The target is pteridine reductase from Trypanosoma, an enzyme that reduces pterins and folates. The sequence used may cover only part of the protein.

Target sequence: MADLPLPGFSVYTMAKHMLDGLTKAAALELAPRRIRVNAVAPGLGLLPPTLSQALQEEYRRNVPLGQREASAAEIADAVAFLVSKDATYITGTTLKVDGGLSLARA

The site combines target strand R36–V40 with largely nonpolar helical surfaces, one running through L19, L22, T23, A26 and L30 and another through A72, I75, V79 and V83. The binder is a 63-residue miniprotein whose third strand pairs with that target strand.

Starting binder: MARFRLRLSPFFEIELEADDDDDPDALRNIPPSVAKLVIVDDNGRAYIFHVTPDGITPLAVVN

Computed backbone of the complex, before any changes:
Amino acid sequence: MADLPLPGFSVYTMAKHMLDGLTKAAALELAPRRIRVNAVAPGLGLLPPTLSQALQEEYRRNVPLGQREASAAEIADAVAFLVSKDATYITGTTLKVDGGLSLARA
Amino acid sequence: MARFRLRLSPFFEIELEADDDDDPDALRNIPPSVAKLVIVDDNGRAYIFHVTPDGITPLAVVN
Repeated sequence: MADLPLPGFSVYTMAKHMLDGLTKAAALELAPRRIRVNAVAPGLGLLPPTLSQALQEEYRRNVPLGQREASAAEIADAVAFLVSKDATYITGTTLKVDGGLSLARA
Repeated sequence: MARFRLRLSPFFEIELEADDDDDPDALRNIPPSVAKLVIVDDNGRAYIFHVTPDGITPLAVVN
């Protein structure tokens, strides 16, 4: 799987895989106690703040859904859904809230 | 204080802690930039954690 060509993206990719593995393992272990475990993974939130504006803009332009970062409200809504009664059979998943960014990588 | 002890393998165990304080506005103030782990117990109480390469830290509790 190819990473984006930005500094720090290897660390982001490893952190995402660790999150997914932790989420699945915790969900499996806690399911007998009827405890659900899920994760929310934002797309742009792990960019180093030291990236040049040109690189930040290139990253945003690669976001299929509107060429922008998710808002705080959009992330909060995803968390609220996973907490809600609408998600009572959802466990062990990492919900990507990234505007399709992960699909746009080469 | 809520505690979740997770034995992830025979060789690896972690413990996650969060305050039990209920904050009805907690979801409104969630920082958008960092991955979140969302644990919902059998009473519907939710514990939200930041997940970074440096560790897992509590963020909010929602009832």

All structures and outcomes here are computed, and none comes from a binding measurement. Each mutant is made from, and compared with, the best design so far, called the template. Edits always refer to binder residues.

## Mutant 1: P32T and P53A

Both prolines lie in binder loops, P32 against target A72 and P53 against target V11. Replacing them is predicted to be harmless. T32 touches target S71, A72 and I75, while A53 has no steady contact. Neither ring appears essential, although a gain and a loss could cancel.

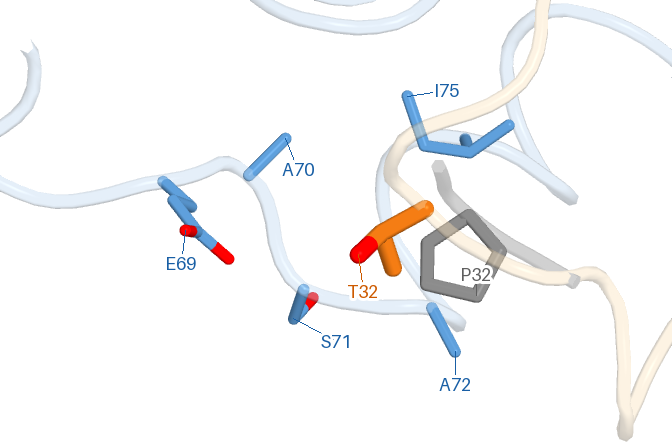
P32T near target S71, A72 and I75, with the old side chain gray, the new one orange and target residues blue. These views use one predicted model apiece and draw its polar contacts as dashes; the text follows the consensus of the predictions, so the two can differ.

## Mutant 2: P32A

Here the proline facing target A72 alone becomes alanine. Predicted affinity is about the same. A32 still meets A72, suggesting that a methyl group suffices for this contact.

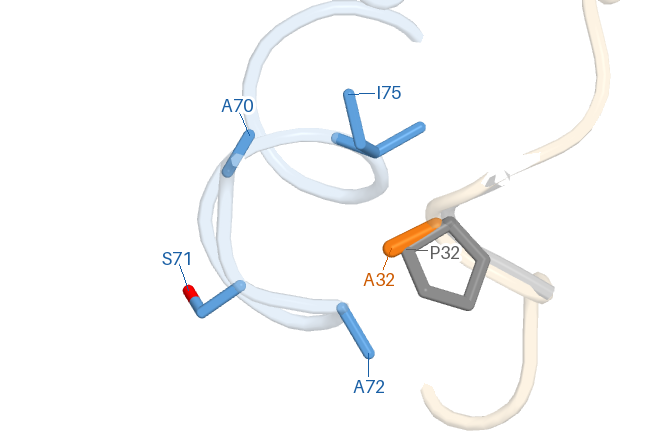
P32A with target A70, S71, A72 and I75.

## Mutant 3: L37T

Binder L37, in the third strand, rests against target T23 and V37. With threonine, the modelled interaction gets weaker. T37 only grazes target L19 and V37–A39. The shorter, more polar side chain probably underfills the space between the target's helix and strand.

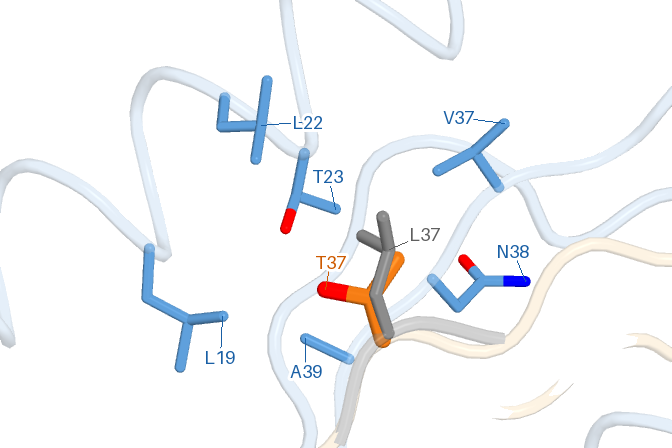
L37T among target L19, L22, T23 and V37–A39.

## Mutant 4: K36Q

Binder K36 lies against target V40, and their backbones share a hydrogen bond. Glutamine leaves predicted affinity essentially unchanged. The packing goes but the hydrogen bond stays, so the backbone seems to matter more than the charge.

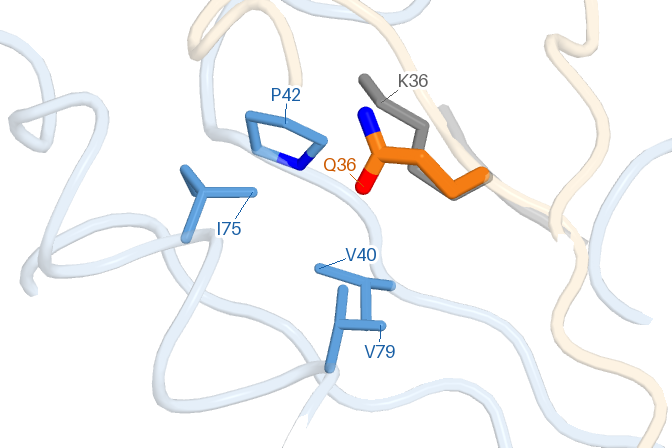
K36Q with target V40, P42, I75 and V79.

## Mutant 5: L37S and A46W

Binder L37 contacts target T23 and V37, and A46, in the fourth strand, contacts target V83. The pair is computed to be strongly unfavorable. No reliable bound arrangement emerges, so new contacts cannot be assigned. Serine plausibly leaves a cavity, consistent with L37T, and tryptophan may crowd V83, but their shares cannot be separated.

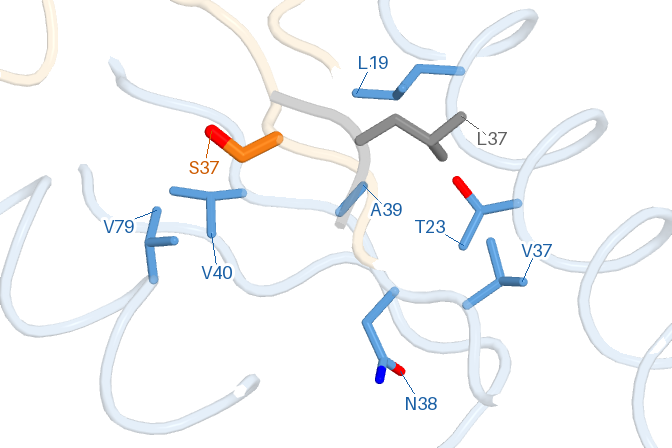
L37S, with the mutant laid onto the template's pose, near target L19, T23 and V37–V40.

## Mutant 6: V38I and I39F

In the third strand, binder V38 hydrogen-bonds backbone to backbone with target N38, and I39 touches target V37. Enlarging both has little effect on the modelled interaction. I38 keeps the bond and reaches target V79 and L82, while F39 adds target L30 and I35. However, binder L37 loses target V37 and binder I56 loses target L22, so the bulk seems mostly to redistribute packing.

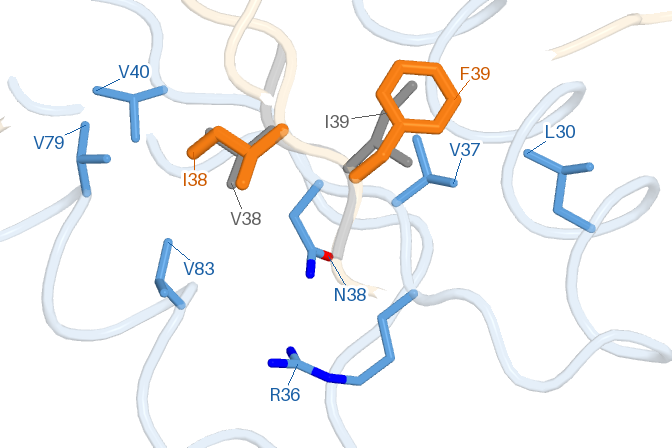
V38I and I39F with target L30, R36–N38, V40, V79 and V83.

## Mutant 7: L27R

L27, on the binder's helix, leans on target V79 and A80. Arginine is predicted to be harmless. It merely brushes target A76 and A80, which suggests that the leucine's packing is dispensable.

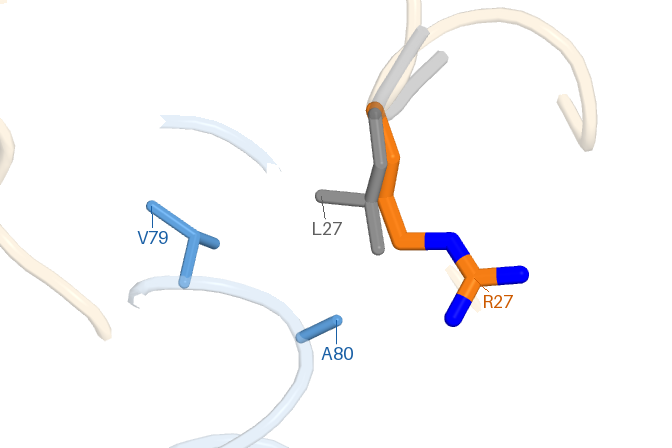
L27R beside target V79 and A80.

## Mutant 8: R7Y

R7, in the binder's first strand, makes only glancing contact with target E29. Predicted affinity hardly moves with tyrosine. Y7 forms a backbone-mediated hydrogen bond with E29, which may gain little over hydrogen bonding to water.

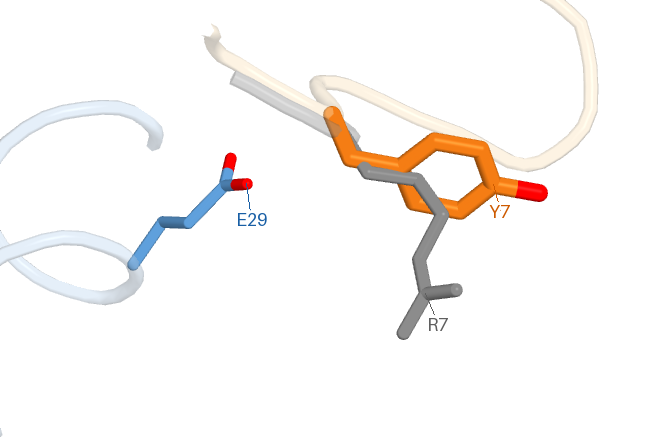
R7Y beside target E29.

## Mutant 9: R5D and P32K

Binder R5, in the first strand, skims target E29, and P32 sits on target A72. The combination is computed to be neutral. D5 remains marginal, while K32 forms a salt bridge with target E69 and touches S71, A72 and I75. Desolvation, or an acid placed near E29, may offset the new ion pair.

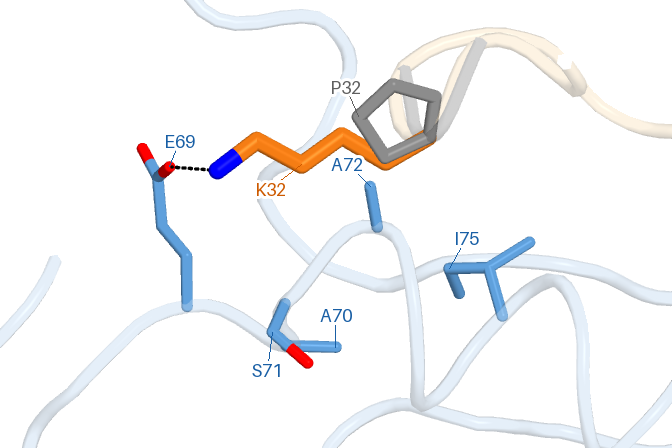
P32K beside target E69–A72 and I75.

## Mutant 10: L6I and R45K

Binder L6, in the first strand, contacts target A26 and L30, whereas R45, in the fourth, has no steady partner. Predicted affinity increases, and this mutant becomes the template. I6 keeps A26 but not L30, and K45 also lacks a partner, so contacts do not explain the gain. Isoleucine's preference for strands may contribute, but neither edit is tested alone.

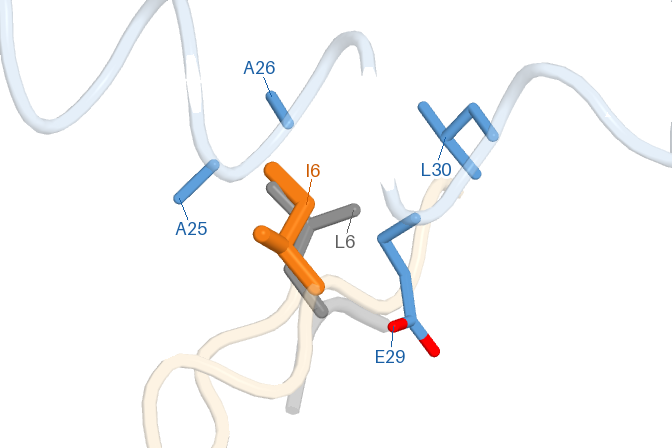
L6I with target A25, A26, E29 and L30.

## Mutant 11: K36V and A46P

Binder K36 pairs with target V40, and A46 touches target V83. Together these edits are predicted to be harmful. V36 keeps the backbone bond and meets target V79, and P46 still touches V83, but binder L37 loses target T23 amid wider shifts. Proline lacks an amide hydrogen and may distort the fourth strand, though valine could also contribute.

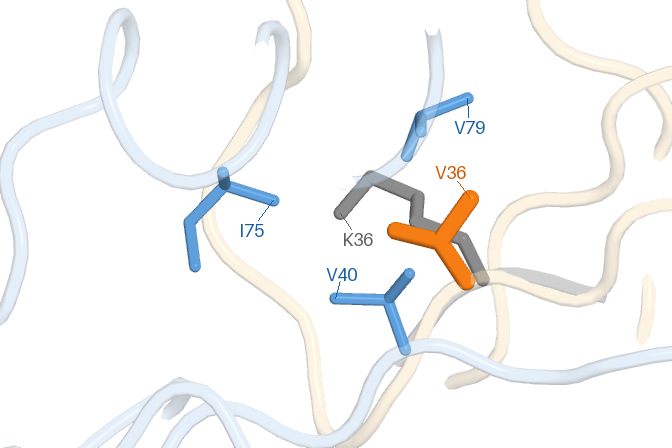
K36V with target V40, I75 and V79.

## Mutant 12: K36F

The lysine paired with target V40 now becomes phenylalanine. The modelled interaction stays about as strong. F36 retains the backbone bond and contacts target P42 and I75, while binder L27, I30 and P32 lose contacts on the target's A72–V83 helix. These changes may balance. Tolerance of both glutamine and phenylalanine points toward A46P as the liability in mutant 11, without proving it.

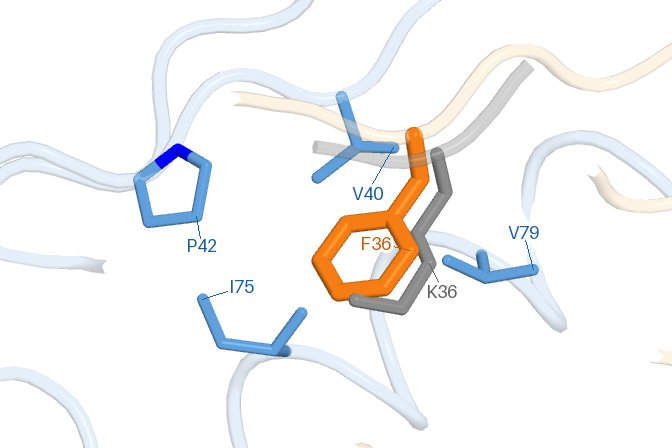
K36F with target V40, P42, I75 and V79.

## Mutant 13: S33D

Binder loop residue S33 lightly touches target P42, G45 and L46. Aspartate is computed to be favorable and joins the template. D33 only grazes P42 and G45; binder I30 gains target A76, and both it and binder L27 lose target V79. Contacts offer no clear explanation, though aspartate may favor a suitable loop conformation.

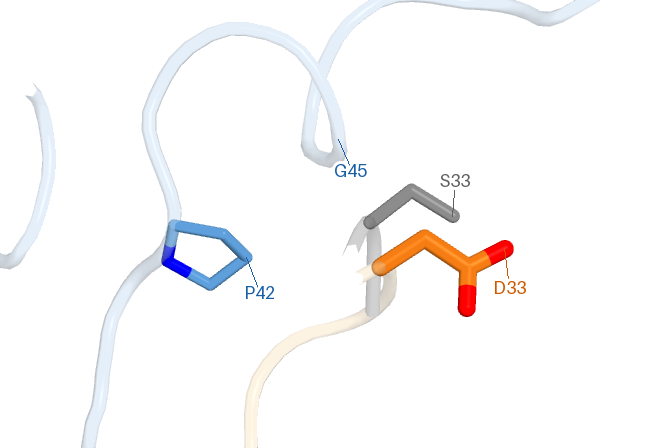
S33D near target P42 and G45.

## Mutant 14: P32L

Leucine replaces the loop proline resting on target A72. Predicted affinity decreases sharply. L32 touches target S71, A72 and I75, just as the tolerated threonine and lysine do, so neither these contacts nor size alone explains the drop. Binder A35 loses target L19 and binder K36 loses its packing on target V40, hinting at a displaced loop. The template has also changed since the other edits at position 32, which may matter.

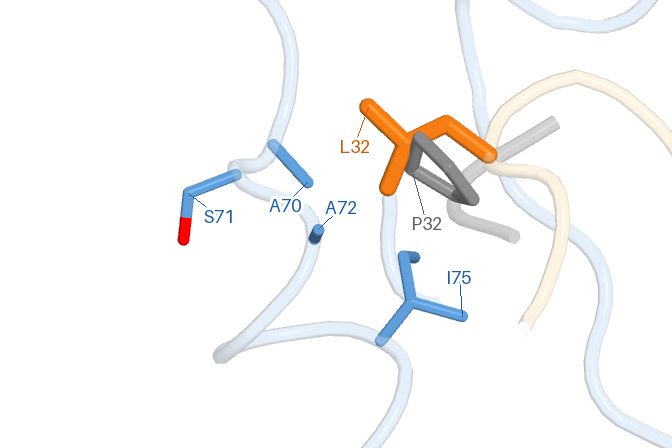
P32L with target A70, S71, A72 and I75.

## Mutant 15: A18I and L59F

Neither binder A18, in the second strand, nor L59, in the fifth, steadily touches the target. With both enlarged, the modelled interaction gets stronger, and the template takes both edits. The new residues also lack steady target contacts. Binder L27 and I30 regain target V79 and binder P32 adds target I75, while a few other contacts lapse. The effect is probably indirect, perhaps through the binder's own packing, and cannot be assigned to either edit.

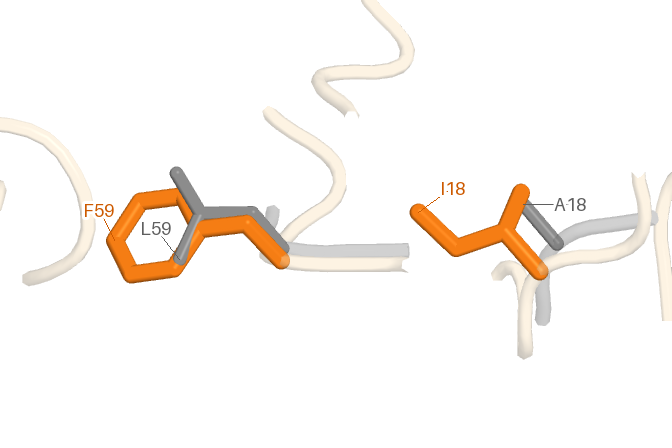
A18I and L59F, with no target residue close enough to be drawn.

## Mutant 16: F4Y and L27F

Binder F4, in the first strand, packs against target L30, and L27 against target V79 and A80. Predicted affinity is much lower for this pair. Y4 leaves L30 and just reaches target R33, F27 keeps only A80, and binder I6 shifts from target A25 and A26 to L30. The hydroxyl may suit the nonpolar patch poorly, or a rigid ring at 27 may fit worse than flexible arginine does; neither cause is isolated.

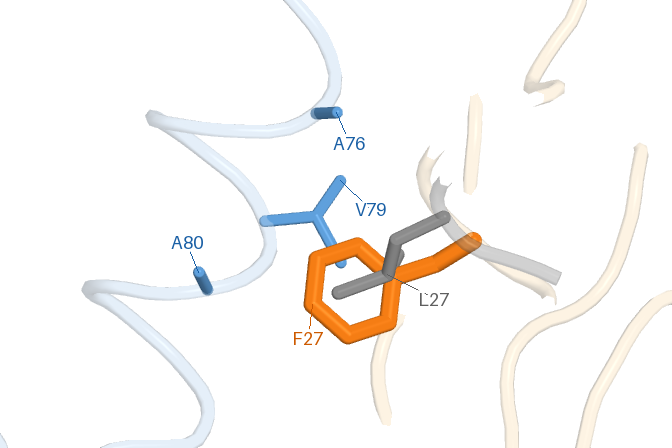
L27F beside target A76, V79 and A80.

## The final design

The best design is mutant 15, which carries L6I, A18I, S33D, R45K and L59F. Its interface is modelled with confidence, and its predicted affinity is much higher than that of the starting binder.

Final binder: MARFRIRLSPFFEIELEIDDDDDPDALRNIPPDVAKLVIVDDNGKAYIFHVTPDGITPFAVVN

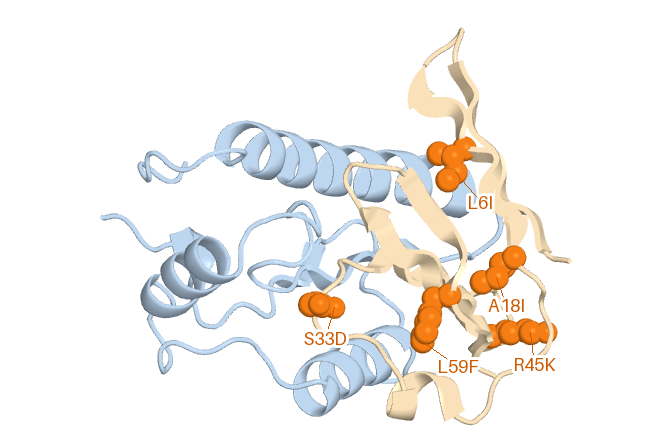
The final complex, with the target pale blue, the binder pale orange and side chains that differ from the start as orange spheres.

The predictions favor a binder that extends the target's sheet. Binder K36, V38 and V40 form backbone hydrogen bonds with target V40, N38 and R36, respectively. This pairing is flanked by a backbone bond from binder A35 to target G45 and a salt bridge from binder D42 to target R34.

Around it, the models favor well-fitted nonpolar side chains. The clearest case is a leucine-sized residue at binder position 37, against target T23 and V37. Binder F4 and I6 cover target L30 and A26, binder V51 and I56 meet target L19 and L22, and binder I30, P32 and A46 line the target helix from A72 to V83. Position 36 accepts varied side chains and position 27 accepts arginine, while added contacts alone bring no reliable predicted gain. The favored edits lie at or beyond the interface margin, including aspartate at 33.

The predictions argue against a small polar residue at binder position 37 and against leucine at 32. Tryptophan or proline at 46, and tyrosine at 4 combined with phenylalanine at 27, are also suspect, although that evidence comes only from double mutants.